Researcher: The target is the bifunctional nicotinamide mononucleotide adenylyltransferase/ADP-ribose pyrophosphatase from Pseudomonadota, possibly just one domain of it.

Target sequence: MNYPRVGIGVLIFNNNKLLLGQRLGEHGHLTWGPPGGHLELGETFEMCAIRETQEETGLIISSPKVVAITNDVFDKERKHYVSIFLKAEYPSNQAIHIMEHDKVISWQWFSLHSLPEPLFLPLEHLIQEGYFMHNKGVTQYSSY

Starting minibinder: MSEELFNEIPGASFERVLEIVDVIADLPDKEERKLYLRIFARALYLMSGGKFSYEEIYRALEKEYRKARREYLRRQ

Predicted complex (target, then binder):
Amino acid sequence: MNYPRVGIGVLIFNNNKLLLGQRLGEHGHLTWGPPGGHLELGETFEMCAIRETQEETGLIISSPKVVAITNDVFDKERKHYVSIFLKAEYPSNQAIHIMEHDKVISWQWFSLHSLPEPLFLPLEHLIQEGYFMHNKGVTQYSSY
Amino acid sequence: MSEELFNEIPGASFERVLEIVDVIADLPDKEERKLYLRIFARALYLMSGGKFSYEEIYRALEKEYRKARREYLRRQ
Repeated sequence: MNYPRVGIGVLIFNNNKLLLGQRLGEHGHLTWGPPGGHLELGETFEMCAIRETQEETGLIISSPKVVAITNDVFDKERKHYVSIFLKAEYPSNQAIHIMEHDKVISWQWFSLHSLPEPLFLPLEHLIQEGYFMHNKGVTQYSSY
Repeated sequence: MSEELFNEIPGASFERVLEIVDVIADLPDKEERKLYLRIFARALYLMSGGKFSYEEIYRALEKEYRKARREYLRRQ
């Protein structure tokens, strides 16, 4: 299959910190990215975001909202994703678990001003485009 | 017209939309191109918070897709 896949990334915020996990796998190995996965046949974006978040972290989020799209080519791995990002708030008092130990090392909260390196390519693209420049939520694309 | 619409959608821009439309226009299979147009239009619609209808967004997206597709075929 040589056409791009649709990827979902879930930006979960807790008091202006973002939930990221260090990835294990063939692409994006040891890079930091949000919970997410492939959009499956018959899923809405919101259904995918809720499913993937629960499968990977155990968190049950509600009302995720689509906020951005990136175009992400992993040249060396010969993979291509169009990534759709959804925003959600951390559901208070829920514990975060590593549900898929073969896919992620740990989940940690990061300030948007001190994000870890290296970032998973789709998240790196999102940030380079200025999507998170203001801490008042996702409001403004960079004016250049 | 299309440029104005896409620039009014939070998290999007005309430049970004054109980049993704070019990706879609290069796909070899017509049914895959149609599928990705619908997926992308749905995402833009949701990002708009209802400012534009799905149909308005799809029409604008399809217009840019047809331009990109014509250009792709001219370069074959």

How does this design sit on the target?

Modeller: Every structure and change in binding here is a computer prediction for the variant in question, not a measurement. The binder lays its second and third helices against a largely hydrophobic surface of strands, loops and a helix.

From helix 2, Arg16 forms a salt bridge with the target's Glu129, Glu19 rests against Asn71, Ile20 against Ile69, and Val23 against Pro4 and His80. Leu27, in the following loop, meets the target's Tyr3 and Pro4. From helix 3, Tyr36 hydrogen-bonds to the backbone of the target's Pro4, while Ile39, Phe40, Arg42, Ala43, Leu46 and Met47 together cover its Val6, Phe45 and the strand from Val66 to Ile69.

Researcher: Taking mutations as changes to the binder, what does Ala43Met do?

Modeller: Predicted affinity decreases sharply. Alanine's methyl group sits against the target's Phe45 and Ile69, and with methionine there is no reliable placement of the binder. The longer side chain probably needs more room than this spot offers. The starting design remains the best design so far.

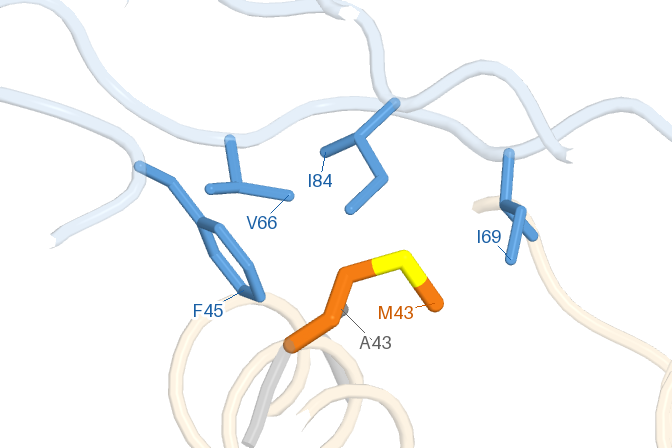
Ala43Met beside the target's Phe45, Val66, Ile69 and Ile84, with the old side chain in gray, the new one in orange and target residues in blue. Here and below, any dashes link polar atoms that lie close in one sampled model; the description keeps to bonds found in a majority of the models.

Researcher: What about Val23Leu, in helix 2?

Modeller: Predicted affinity decreases, so valine stays. It fits against the target's Pro4 and His80, whereas the leucine variant has no dependable bound structure. Both residues are hydrophobic, which suggests that size and shape matter here: leucine is longer and branches farther from the backbone.

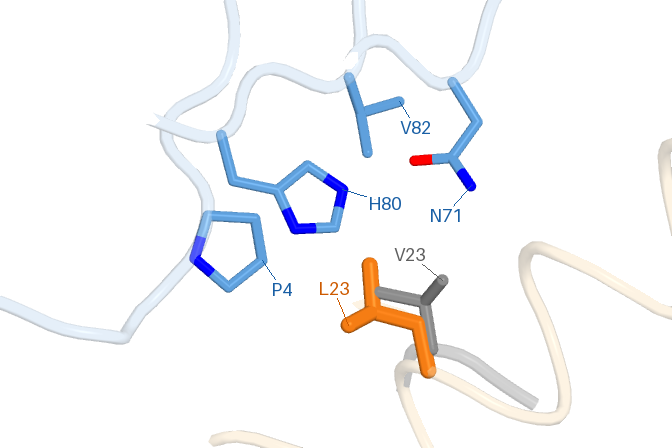
Val23Leu with the target's Pro4, Asn71, His80 and Val82.

Researcher: And Val23Lys?

Modeller: That brings a large decrease in predicted affinity and is dropped. The binder's position again becomes uncertain. Lysine puts a long, charged chain where valine meets the rings of the target's Pro4 and His80, so it may add the cost of burying a charge to a poor fit.

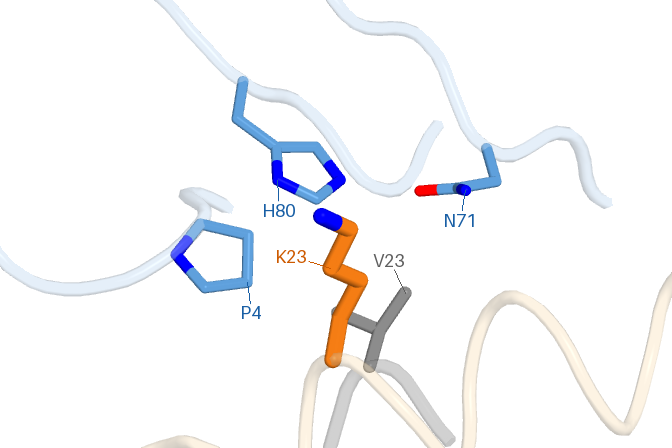
Val23Lys with the target's Pro4, Asn71 and His80.

Researcher: How does Ala43Lys fare?

Modeller: Predicted affinity decreases steeply, and alanine is retained. No trustworthy arrangement replaces its contacts with the target's Phe45 and Ile69. Lysine presumably shares methionine's problem of length, and neither of those target side chains can compensate for its charge.

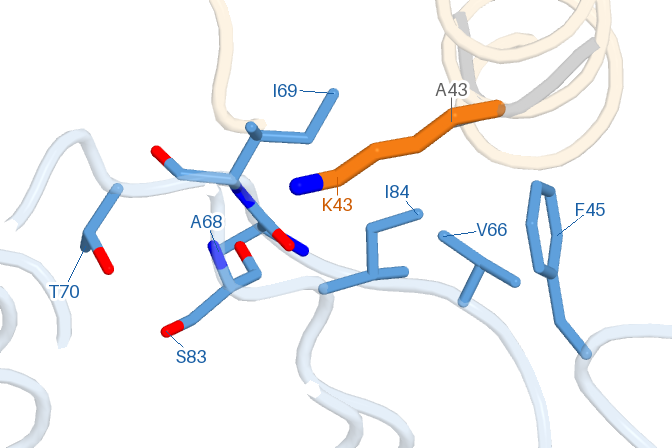
Ala43Lys, laid onto the earlier design's pose, with the target's Phe45, Val66, Ala68, Ile69, Thr70, Ser83 and Ile84.

Researcher: What happens with Ala43Gly?

Modeller: Here too predicted affinity decreases greatly, and the complex is poorly defined. Crowding cannot explain this one. Glycine removes the methyl that touches the target's Phe45 and Ile69, and it also tends to destabilize helices. With both larger and smaller residues doing badly, alanine seems to supply just enough bulk, and it stays.

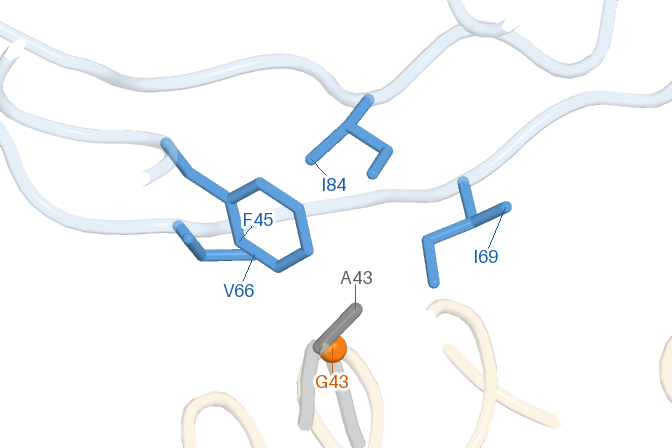
Ala43Gly with the target's Phe45, Val66, Ile69 and Ile84.

Researcher: What does the step with Ile20Met show?

Modeller: A clear decrease in predicted affinity, so it is not carried forward. Isoleucine lies against the target's Ile69, but methionine leaves the docking in doubt. A flexible, unbranched chain may match that surface less well than a compact, branched one.

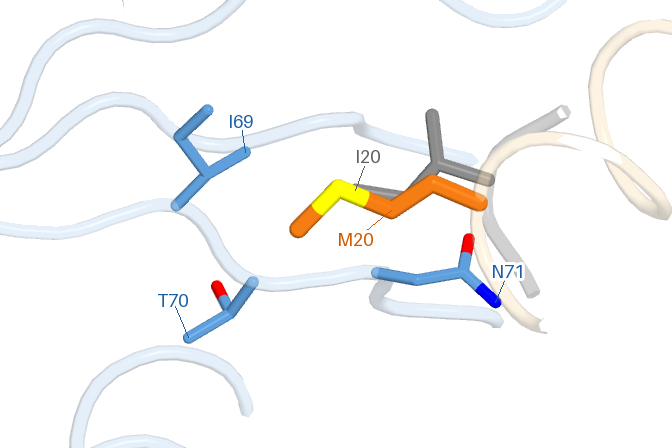
Ile20Met with the target's Ile69, Thr70 and Asn71.

Researcher: And Tyr36Arg, in helix 3?

Modeller: Predicted affinity is about unchanged, and tyrosine stays. The binder, however, sits differently. Tyrosine hydrogen-bonds to the backbone of the target's Pro4 and leans on Pro4 and Val6. Arginine instead bonds to Gln94 and the backbones of Gly58 and Ala95, and lies against Ile60 and Gln94. Since those are elsewhere on the target, this doesn't show that arginine can do tyrosine's job.

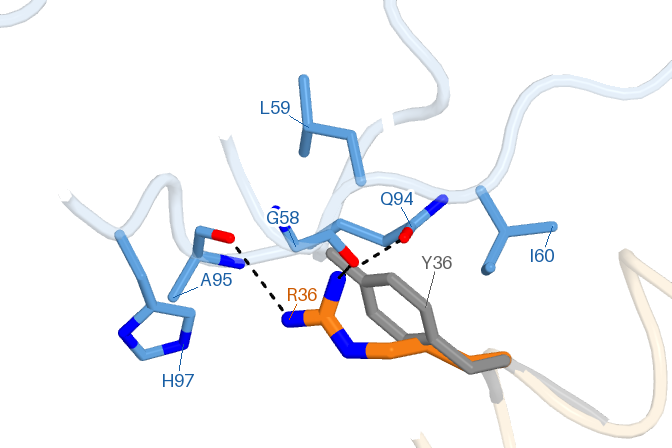
Tyr36Arg, with the old binder laid onto the new pose, near the target's Gly58, Leu59, Ile60, Gln94, Ala95 and His97.

Researcher: How does Leu46Tyr compare?

Modeller: Predicted affinity decreases by a wide margin, so leucine is kept. It nestles against the target's Phe45 and Val66, while the tyrosine variant finds no convincing fit. A rigid ring tipped with a hydroxyl may be too long or too polar for that spot.

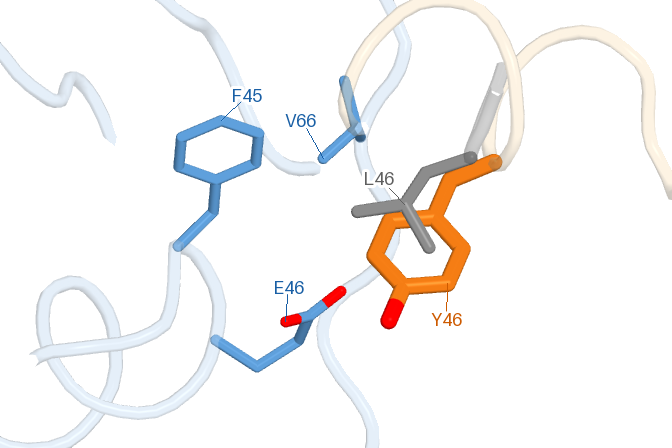
Leu46Tyr with the target's Phe45, Glu46 and Val66.

Researcher: What is the effect of Glu19Gln?

Modeller: Predicted affinity holds about level, and the mutation is not adopted. Glutamate rests on the target's Asn71, and glutamine only grazes it. Elsewhere, the binder's Phe40 picks up a contact with the target's Ile84. The negative charge at position 19 appears dispensable.

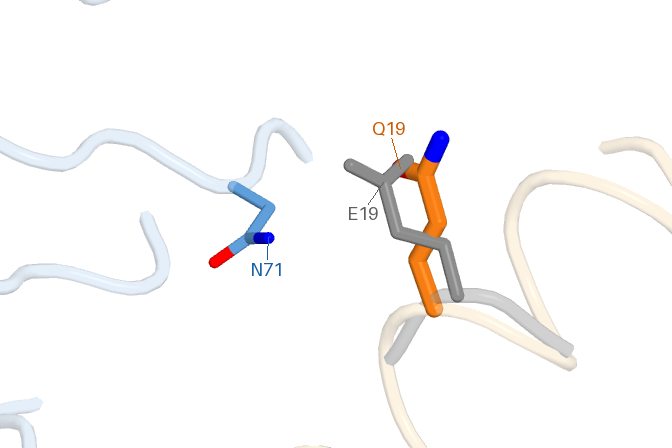
Glu19Gln with the target's Asn71.

Researcher: And Met47Glu?

Modeller: The decrease in predicted affinity is large, and methionine remains. It stretches along the target's Val66, Val67, Ala68 and Ile69, and with glutamate the binder has no well-defined seat. Pressing a carboxylate onto that nonpolar stretch would probably strip it of water without offering a partner.

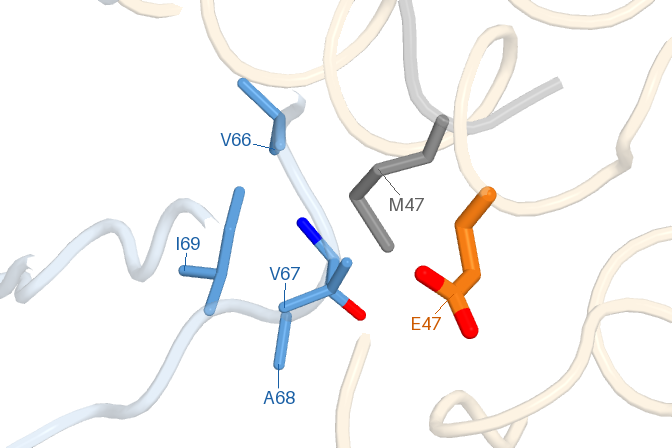
Met47Glu with the target's Val66, Val67, Ala68 and Ile69.

Researcher: What about Glu19Leu?

Modeller: Predicted affinity decreases, and this one is set aside too. Where glutamate meets the target's Asn71, leucine gives no placement reliable enough to read contacts from. Since glutamine is tolerated, the likely issue is losing a polar group that can interact with asparagine or water.

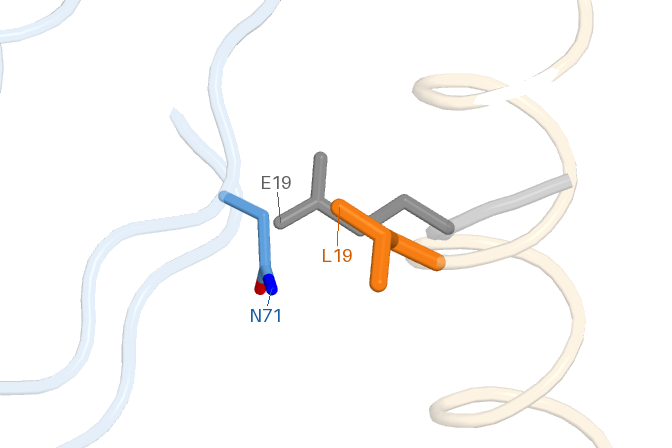
Glu19Leu with the target's Asn71.

Researcher: What does Leu61Met do, in helix 4?

Modeller: Predicted affinity increases greatly, making this the best design so far. Neither leucine nor methionine touches the target consistently. The new contacts are elsewhere: the binder's Arg16 now lies against the target's Ile69 and Thr70, and Phe40 reaches Ile84. Methionine may alter how the binder's helices settle together, but that is an inference. The Phe40 contact also appears with Glu19Gln, without benefit, so it is unlikely to be the whole explanation.

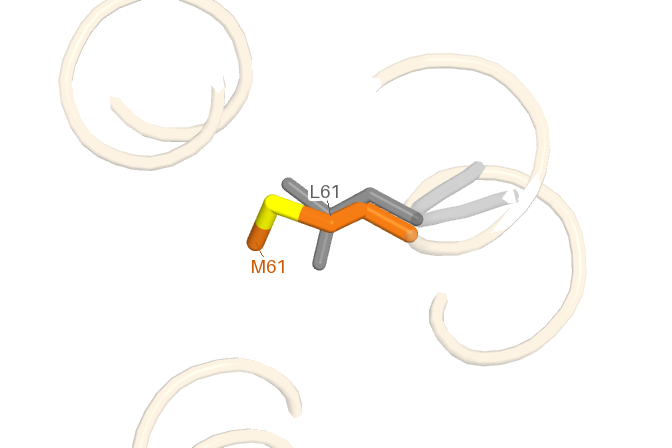
Leu61Met, with no target residue close enough to be drawn.

Researcher: With Met61 in place, how does Tyr36Asp fare?

Modeller: Against the best design so far, predicted affinity decreases sharply, so tyrosine is kept. It bonds to the backbone of the target's Pro4 and covers Val6, while aspartate loses the bond and scarcely reaches Val6. The binder's Leu27 also leaves Pro4, though Ile20 gains the target's Val82. In this pose, the position seems to need both reach and nonpolar surface, and aspartate offers little of either.

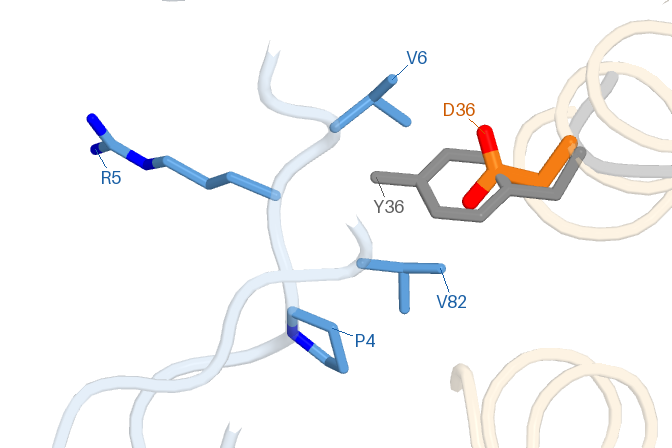
Tyr36Asp with the target's Pro4, Arg5, Val6 and Val82.

Researcher: And Glu19Asp?

Modeller: There is no real change in predicted affinity, and glutamate stays. In this background it only brushes the target's Asn71, whereas aspartate sits against it and forms a hydrogen bond. The binder's Pro28 also meets the target's Tyr3. An added hydrogen bond need not help, perhaps because it replaces similar bonds to water.

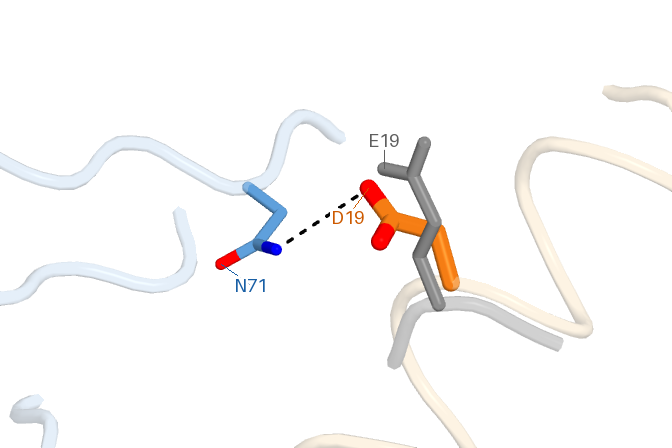
Glu19Asp with the target's Asn71.

Researcher: What comes of Leu44Tyr, in helix 3?

Modeller: Predicted affinity increases, and the design carrying both Met61 and Tyr44 becomes the best design so far. Leucine and tyrosine each contact the target's Ile69, and the broader ring may cover it better. Elsewhere the binder's Pro28 gains the target's Tyr3, while Arg16 loses packing against Ile69 and Glu129, and Val23 loses Val82. With such mixed changes, the contacts don't settle the cause.

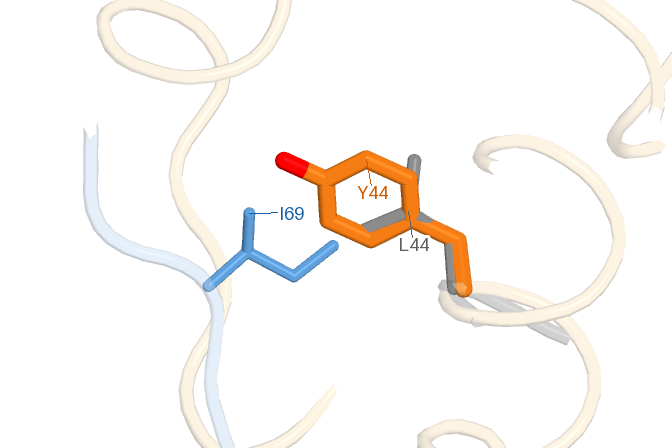
Leu44Tyr with the target's Ile69.

Researcher: How about Phe40Met on that design?

Modeller: It decreases predicted affinity and is not kept. Phenylalanine spans the target's Val6, Ile69, Val82 and Ile84. Methionine holds on to the valines but loses the isoleucines, suggesting that it takes a broad ring to bridge this hydrophobic patch.

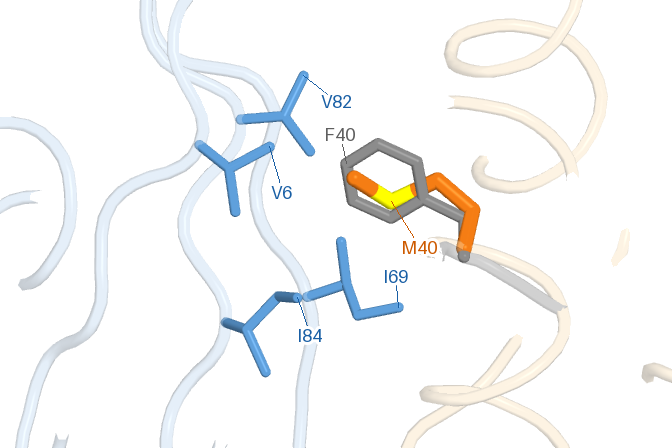
Phe40Met with the target's Val6, Ile69, Val82 and Ile84.

Researcher: And Arg42Glu?

Modeller: Predicted affinity stays much the same, so arginine remains. Both residues lie against the target's Phe45, and tolerance of the charge reversal suggests that the contact depends mainly on the side chain's carbon stem. The binder's Pro28 loses the target's Tyr3 at no apparent cost.

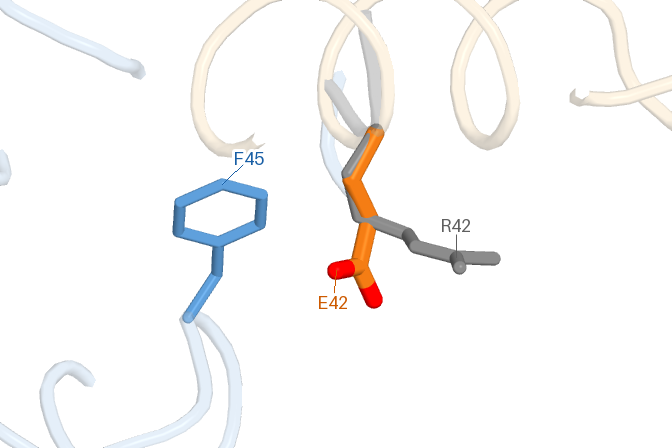
Arg42Glu with the target's Phe45.

Researcher: What does Glu8Ser do, in helix 1?

Modeller: It leaves predicted affinity essentially unchanged and is not taken up. Neither residue makes a lasting contact with the target, which fits a position with little influence on the interface.

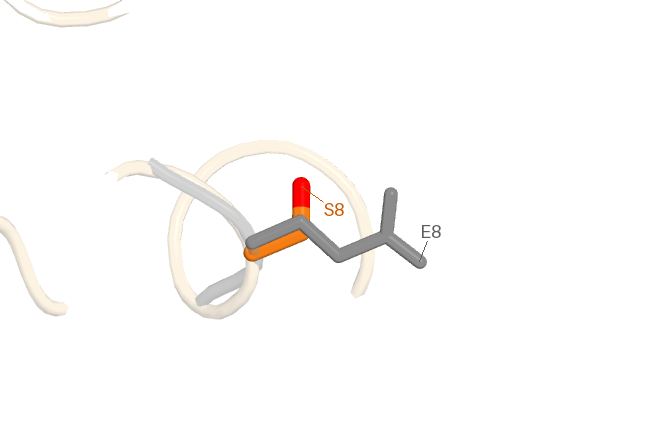
Glu8Ser, with no target residue close enough to be drawn.

Researcher: Which design comes out best overall?

Modeller: The one with Leu44Tyr and Leu61Met. Its predicted affinity is far higher than the starting design's, and its interface is modelled with confidence.

Final sequence: MSEELFNEIPGASFERVLEIVDVIADLPDKEERKLYLRIFARAYYLMSGGKFSYEEIYRAMEKEYRKARREYLRRQ

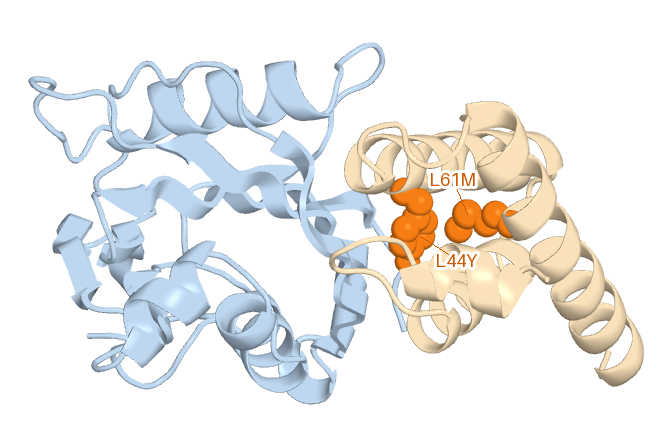
The whole final complex, with the target in pale blue, the binder in pale orange and the side chains that differ from the start as orange spheres.

Researcher: So what does this target want from a binder?

Modeller: The predictions favor a closely fitted hydrophobic face. On helix 3, that means alanine at 43 and leucine at 46 against the target's Phe45, methionine at 47 along Val66 to Ile69, phenylalanine at 40 across Val6, Ile69, Val82 and Ile84, and tyrosine at 44 on Ile69. Tyrosine at 36 supplies a hydrogen bond to the target's Pro4 backbone. On helix 2, they favor compact, branched residues, isoleucine at 20 and valine at 23.

Around that face, the binder's Arg16 pairs with the target's Glu129 and bonds to the Ile69 backbone, though no mutation tests it. Position 19 accepts glutamate, glutamine or aspartate beside the target's Asn71, and position 42 takes either charge. Methionine is favored at 61 despite having no steady target contact, so residues away from the interface deserve attention too.

The predictions argue against lysine at 23 or 43, acidic residues at 36 or 47, bulkier residues at 23, 43 or 46, glycine at 43, leucine at 19, and methionine at 20 or 40.